# Mutating a minibinder against a MarR family regulator

The target was a DNA-binding MarR family transcriptional regulator from Microbacterium.

Target sequence: MPATRDLPTWLLGNAALRAHRILSDRLADAGARGYEYRILEALSDATPLSQVDIGSRARLDKRDVAVTLTVLDDSGYVVRRPDPADARRNVVELTDAGRARHEELASIVEDVQEHVLAPLDPVDRESFIAALRLLQPLT

Starting minibinder: GLSRAKRELLDAVDKLVDEFFREHPELRHKKDKLKRHLRELALRPSDPYGRFDFKADAIFDEVGLDDEGGARRELKDRYSDIMEDYIRRNAL

A model of the two together, with the target as the first chain:
Amino acid sequence: MPATRDLPTWLLGNAALRAHRILSDRLADAGARGYEYRILEALSDATPLSQVDIGSRARLDKRDVAVTLTVLDDSGYVVRRPDPADARRNVVELTDAGRARHEELASIVEDVQEHVLAPLDPVDRESFIAALRLLQPLT
Amino acid sequence: GLSRAKRELLDAVDKLVDEFFREHPELRHKKDKLKRHLRELALRPSDPYGRFDFKADAIFDEVGLDDEGGARRELKDRYSDIMEDYIRRNAL
Repeated sequence: MPATRDLPTWLLGNAALRAHRILSDRLADAGARGYEYRILEALSDATPLSQVDIGSRARLDKRDVAVTLTVLDDSGYVVRRPDPADARRNVVELTDAGRARHEELASIVEDVQEHVLAPLDPVDRESFIAALRLLQPLT
Repeated sequence: GLSRAKRELLDAVDKLVDEFFREHPELRHKKDKLKRHLRELALRPSDPYGRFDFKADAIFDEVGLDDEGGARRELKDRYSDIMEDYIRRNAL
């Protein structure tokens, strides 16, 4: 076998592609599109938020935030209203339907974690997660 | 400057988009904008991991491409296959 296929960086990259595809497919199966979960997650932590704050928390640029908020608003998951402190901009609030939607998608995300790690028995899973934590960027 | 691998990637994207709009001629007014955005996403150097498909969905929403009969989902799946194949061939 070529040495490249055995390199840890190659293995990590391929594992990440597989994991993300599974996540993307499972969210799509539930009717979620694009960045909807990421924005609902940001709003579940704090609401109301300005669009700038949503972009910062979700790590999304302004255009992606705007497009995704339109989809969420059309679905009844968020509402926009003028910022009481600055009428030139809007704040975004999570509706009751949006909270329920977030809980549904969060459950799917949790199930994906179990699915992705299923090839590992519990001991290997614990070791793998511990190793991944060591590989995370320092603060 | 585009490498050979990037040229082949863009050719695959172009072919996918052309085939999709041949199958969906009622949507052809969206073709040029969609092709441009998907080509730009394919050339984006900063995130080879899976995030391109969430971005593709944002692009589809922006051009107003709805998922009637599963066609949008199929387009996204085929685009993801192209991108993943490229990344695997060209990852270090």

All structures and binding outcomes here were computed, not measured.

## K55I/D57Y/R72Y

The first candidate replaced three charged binder residues. Lys55 had rested against the target's Tyr35 and formed salt bridges with its Asp61 and Asp64. Asp57 had hydrogen-bonded to the backbone of target Gly34, and Arg72 had sat near target Arg33.

With these mutations introduced, predicted affinity fell sharply, and the binder could not be placed reliably. Losing salt bridges and a hydrogen bond together may explain why.

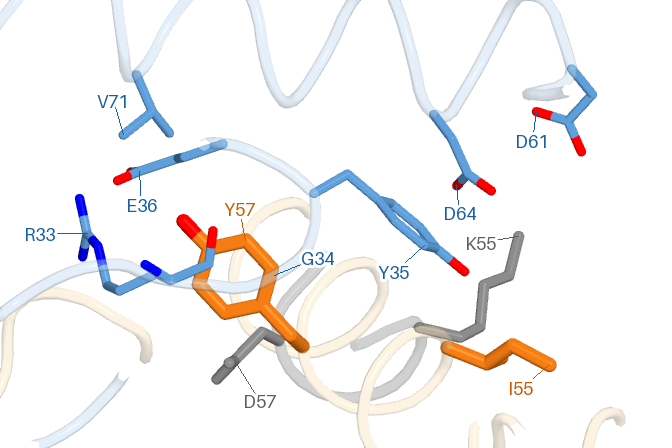
D57Y and K55I overlaid on the starting pose, with old side chains gray, new ones orange and target residues blue, including Arg33, Gly34, Tyr35 and Asp64. The close-ups each come from a single predicted structure, whose polar contacts are dashed; the text follows the consensus of the predictions, so the two can differ.

## E84V/R88Y

On the binder's fourth helix, Glu84 had paired with target Arg21, and Arg88 had leaned on target Leu17. Following these mutations, modelled affinity dropped far below that of the start. No dependable pose emerged, perhaps partly because valine cannot form glutamate's salt bridge.

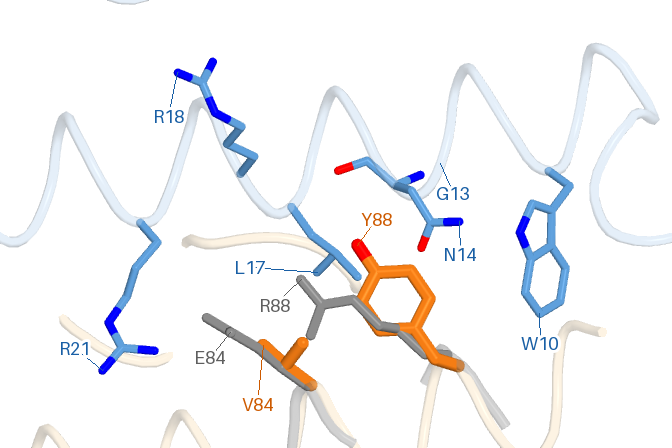
E84V and R88Y overlaid on the starting pose, near target Trp10, Leu17 and Arg21.

## R51D/L92Q

Arg51, in a binder loop, had sat near another positive charge, target Arg38, while Leu92 had grazed target Thr9 and Trp10. In predicted binding, this pair was an improvement, and it became the working design.

Asp51 formed a salt bridge with target Arg38, whereas Gln92 only brushed target Trp10. Turning repulsion into attraction was the likelier cause, though neither mutation was tried alone.

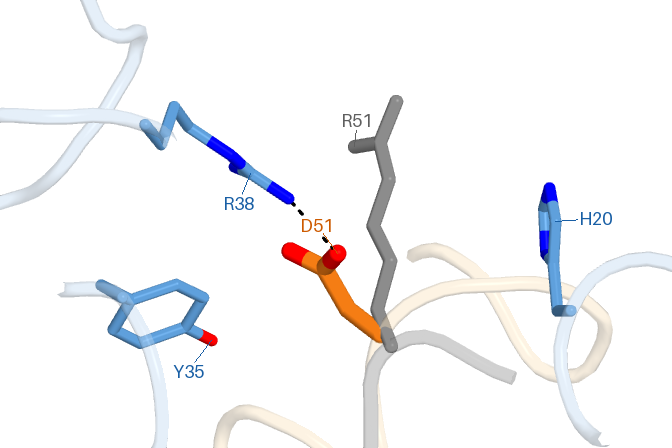
R51D with target His20, Tyr35 and Arg38.

## R73H

Binder Arg73 had bridged the target's Asp25 and Asp29 while lying against its Ala28. The prediction for histidine here was greatly reduced binding, with no convincing pose. Shorter and mostly neutral, histidine probably could not engage both acids.

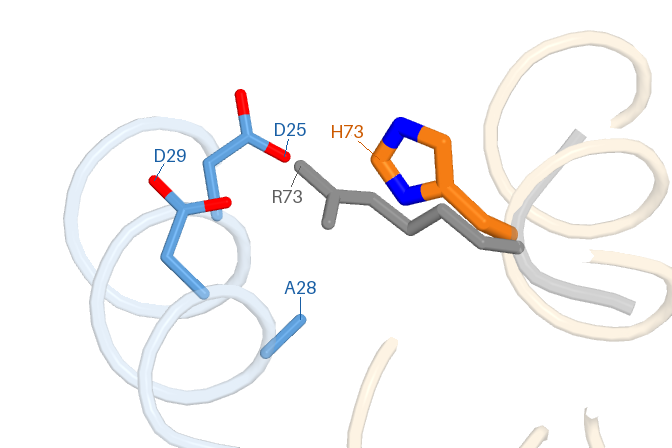
R73H overlaid on the earlier pose, beside target Asp25, Ala28 and Asp29.

## D53L/E62D

In the working design, Asp53 lightly touched target His20, Arg21 and Ser24, while Glu62 paired with target Arg63 and lay against target Val67. With both mutated, the modelled complex seemed far more loosely bound. Its geometry was too uncertain to show which change was responsible.

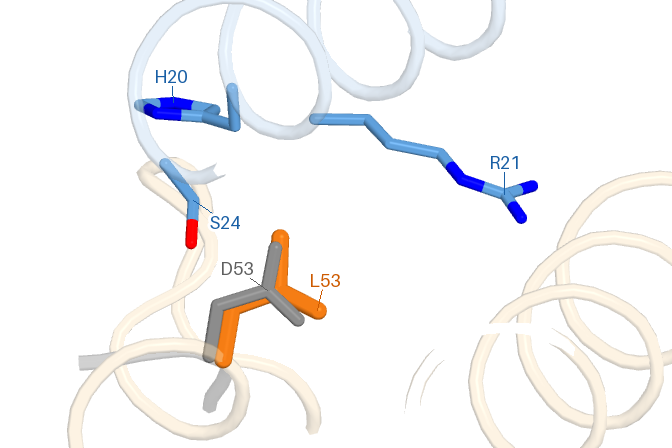
D53L with target His20, Arg21 and Ser24.

## E62R/R72K/A91Y

This candidate changed Glu62, the partner of target Arg63, along with Arg72 near target Arg33 and Ala91 at the edge of target Trp10. With the three introduced, computed affinity fell.

Arg62 reached target Asp64 for a salt bridge but put positive charge beside target Arg63, plausibly a net loss. Lys72 still faced a like charge, and Tyr91 made only glancing contacts.

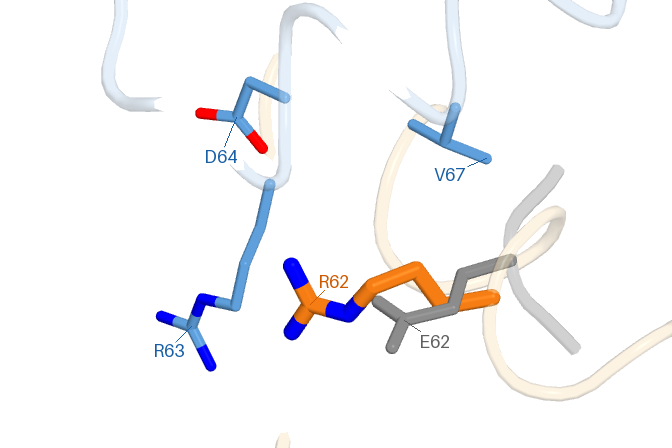
E62R with target Arg63, Asp64 and Val67.

## E62D

Here the only change shortened binder Glu62, which had touched target Arg63 and Val67. Relative to the working design, predicted affinity decreased steeply, and no reliable pose remained.

Aspartate kept the charge, so lost reach was the likely problem. This mutation alone could account for the D53L/E62D result, leaving the effect of D53L unknown.

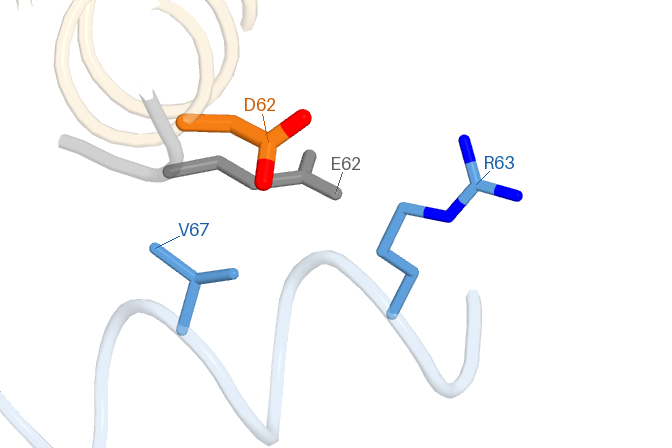
E62D with target Arg63 and Val67.

## P48D

Pro48, in the binder loop, had only skimmed target Leu17. For predicted binding, P48D was a step forward, and it joined the working design.

Asp48 made no lasting target contact. Elsewhere, binder Asp53 and Phe54 regained contact with target His20, while Phe52 and Lys55 gave up some interactions. Removing a rigid proline may have let the loop resettle, but the contacts offered no clear explanation.

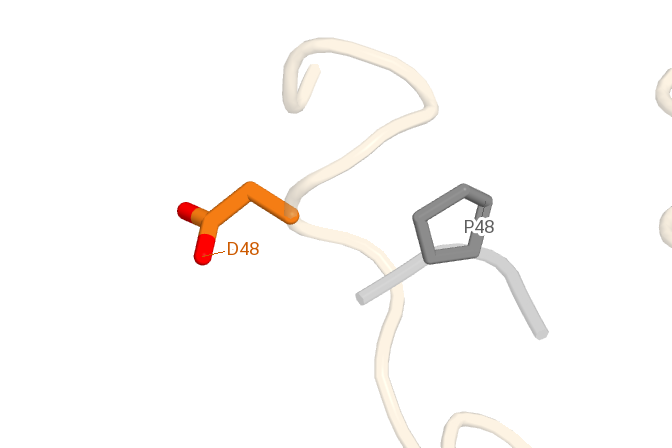
P48D with the old binder overlaid on the new pose and no target residue near enough to draw.

## A91N

Ala91, near the binder's C-terminus, had no consistent target contact in the working design. The computed verdict on asparagine was essentially unchanged binding, so alanine stayed. Asn91 found no partner either, although the backbone of binder Gly50 gained a hydrogen bond to target His20.

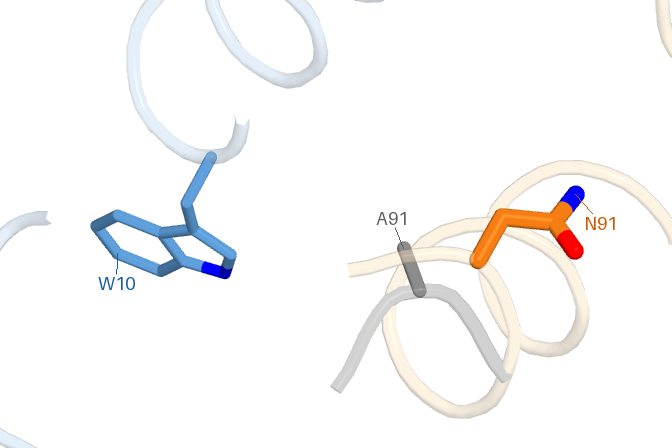
A91N with target Trp10.

## G50L/A58V/K76R

Binder Gly50 had lacked a steady contact, Ala58 had rested on target Tyr35, and Lys76 had grazed target Ser24 and Ala28. With these mutations, the modelled complex seemed more tightly bound, and all three were carried forward.

Leu50 settled against target Ala16, Leu17 and His20, with a backbone hydrogen bond to that histidine. Val58 kept target Tyr35 and added Asp64 and Val67, while Arg76 stayed peripheral. Fuller hydrophobic packing probably helped, though no mutation's share was isolated.

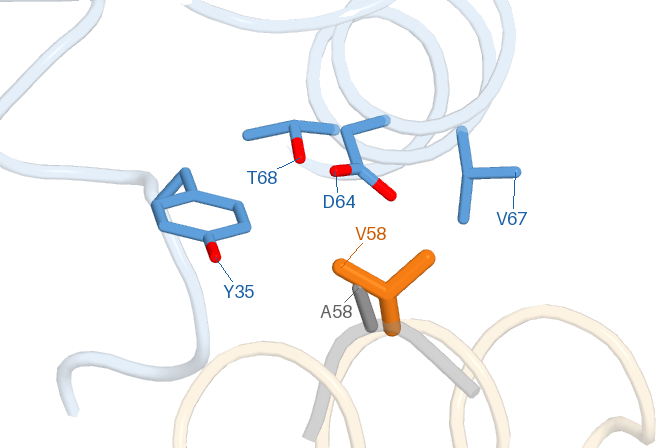
A58V with target Tyr35, Asp64, Val67 and Thr68.

## S80A/M83L/A91N

Binder Ser80 had brushed target Arg21, Ala91 had brushed target Trp10, and Met83 had no stable target contact. With the three mutations introduced, predicted affinity held about steady, and none was kept. The new side chains were just as marginal to the interface, which likely explains the result.

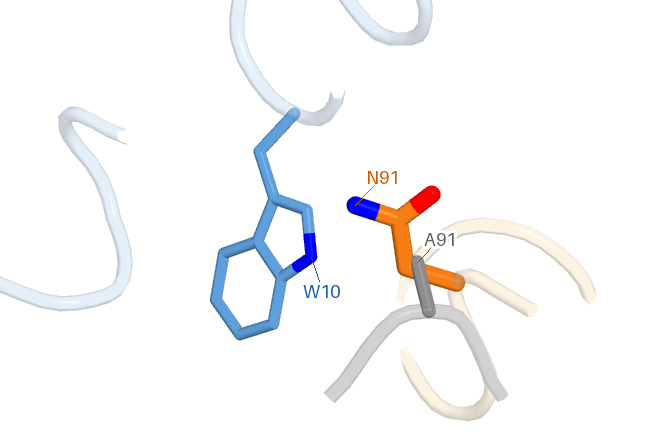
A91N, from the triple mutant, with target Trp10.

## A91N in the updated working design

Binder Ala91, faintly touching target Trp10, was again mutated alone. Modelled affinity was roughly maintained, and the working design stayed as it was. Asn91 held no steady contact, suggesting again that this position contributed little.

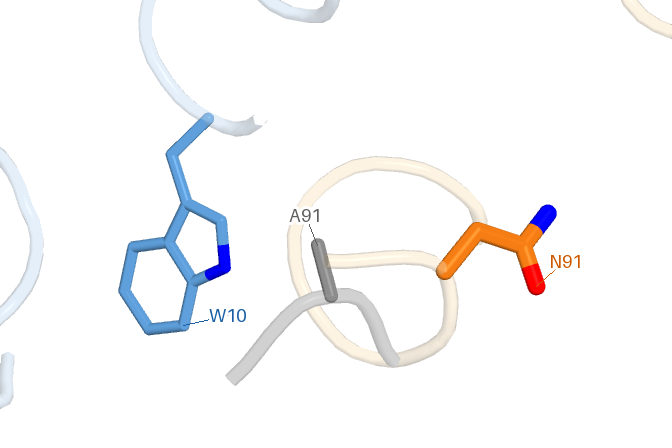
A91N beside target Trp10.

## D53Y/E84N

Binder Asp53 had hydrogen-bonded to target His20 and Ser24, and Glu84 had paired with target Arg21. In predicted binding, this candidate was a step backward.

Tyr53 lay across target His20, Arg21 and Ser24 without those hydrogen bonds, and Asn84 lost the salt bridge. Binder Leu50 also lost its backbone bond to target His20. The added bulk apparently could not repay the missing polar contacts.

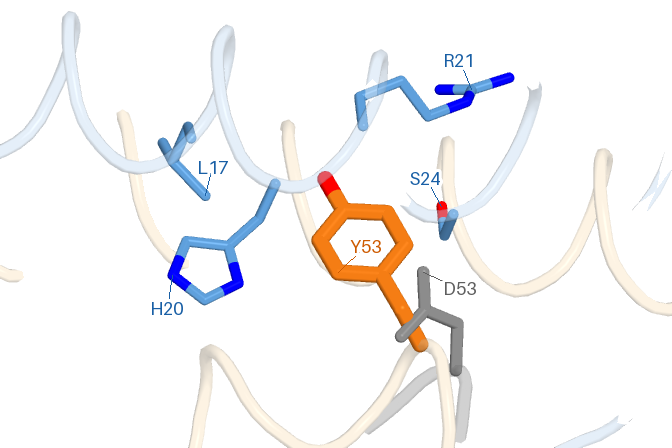
D53Y with target Leu17, His20, Arg21 and Ser24.

## E62F

Binder Glu62, still paired with target Arg63 and touching target Val67, became phenylalanine. The prediction was little change in binding, and glutamate stayed.

Phe62 pressed against target Arg63 without a salt bridge. Together with the aspartate and arginine candidates, this suggested that the position needed enough reach and no positive charge, more than it needed an acid.

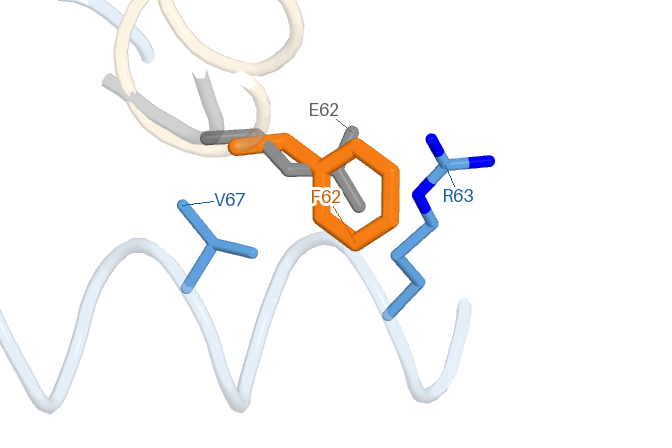
E62F with target Arg63 and Val67.

## H37K

His37, on the binder's second helix, had just reached target Arg63. With H37K, the computed complex seemed about as tightly bound, and the mutation was not kept. Lys37 brought a like charge near that arginine, perhaps tolerated because a flexible side chain at the rim can turn toward water.

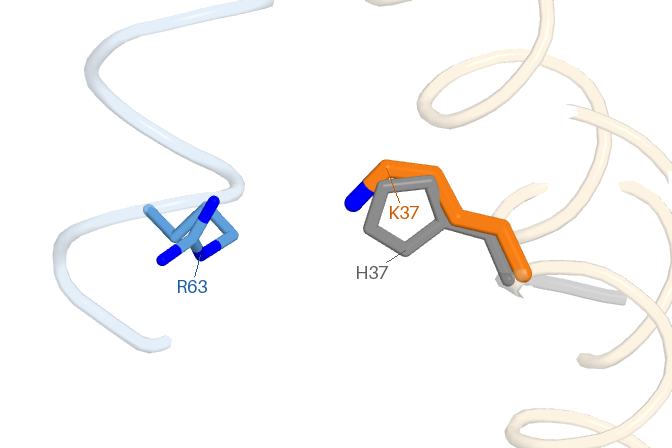
H37K with target Arg63.

## D57L/R72Y/S80D

Binder Asp57 had nestled against target Arg33 and Gly34, hydrogen-bonding to the glycine's backbone. Arg72 had sat near target Arg33, and Ser80 had grazed target Arg21. With these mutations introduced, predicted affinity fell sharply, leaving no trustworthy pose.

Leucine's side chain cannot make that hydrogen bond, and the earlier tyrosine may have been too bulky to do so. Both candidates also carried R72Y, however, so the cause remained unresolved.

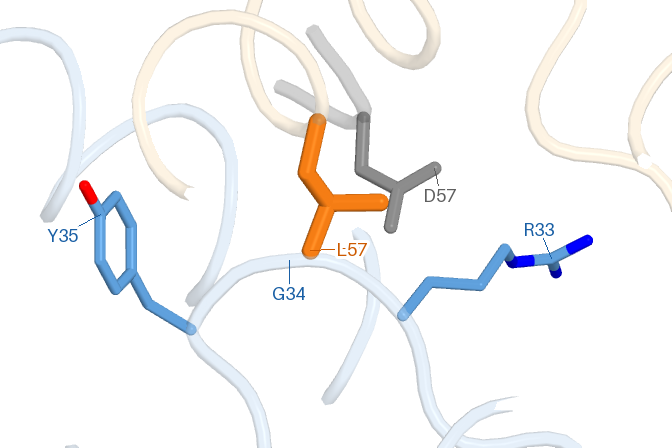
D57L overlaid on the earlier pose, with target Arg33, Gly34 and Tyr35.

## The final design

The best design carried P48D/G50L/R51D/A58V/K76R/L92Q. It was predicted to bind far better than the start, with a confidently modelled interface.

Final sequence: GLSRAKRELLDAVDKLVDEFFREHPELRHKKDKLKRHLRELALRPSDDYLDFDFKADVIFDEVGLDDEGGARRELRDRYSDIMEDYIRRNAQ

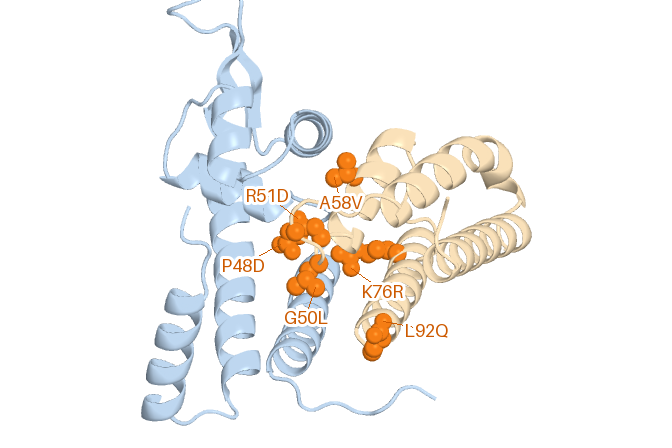
The final complex, with the target pale blue, the binder pale orange and mutated side chains as orange spheres.

## What this target wants

The predictions favor a binder that combines hydrophobic packing with matched charges. In the loop, that means leucine at 50 against target Ala16, Leu17 and His20, an acid at 51 facing target Arg38, and aspartate over proline at 48.

On the binder's third helix, Phe54 and Val58 cover target Tyr35, while the short acids Asp53 and Asp57 hydrogen-bond to target His20, Ser24 and Gly34. Binder Lys55 meets target Asp61 and Asp64, and the binder's own Asp61 meets target Arg33. Position 62 accepts glutamate or phenylalanine against target Arg63.

On the fourth helix, the predictions favor a long, positive arginine at 73 for target Asp25 and Asp29. Acids at 81 and 84 pair with target Arg21, and Ile87 and Arg88 cover target Leu17.

The clearest mutations to avoid are E62D and R73H, each sharply unfavorable on its own in the predictions. Positive charge at 62 and removal of the polar contacts at 53, 55, 57 or 84 also look risky, though those changes appeared only in combinations.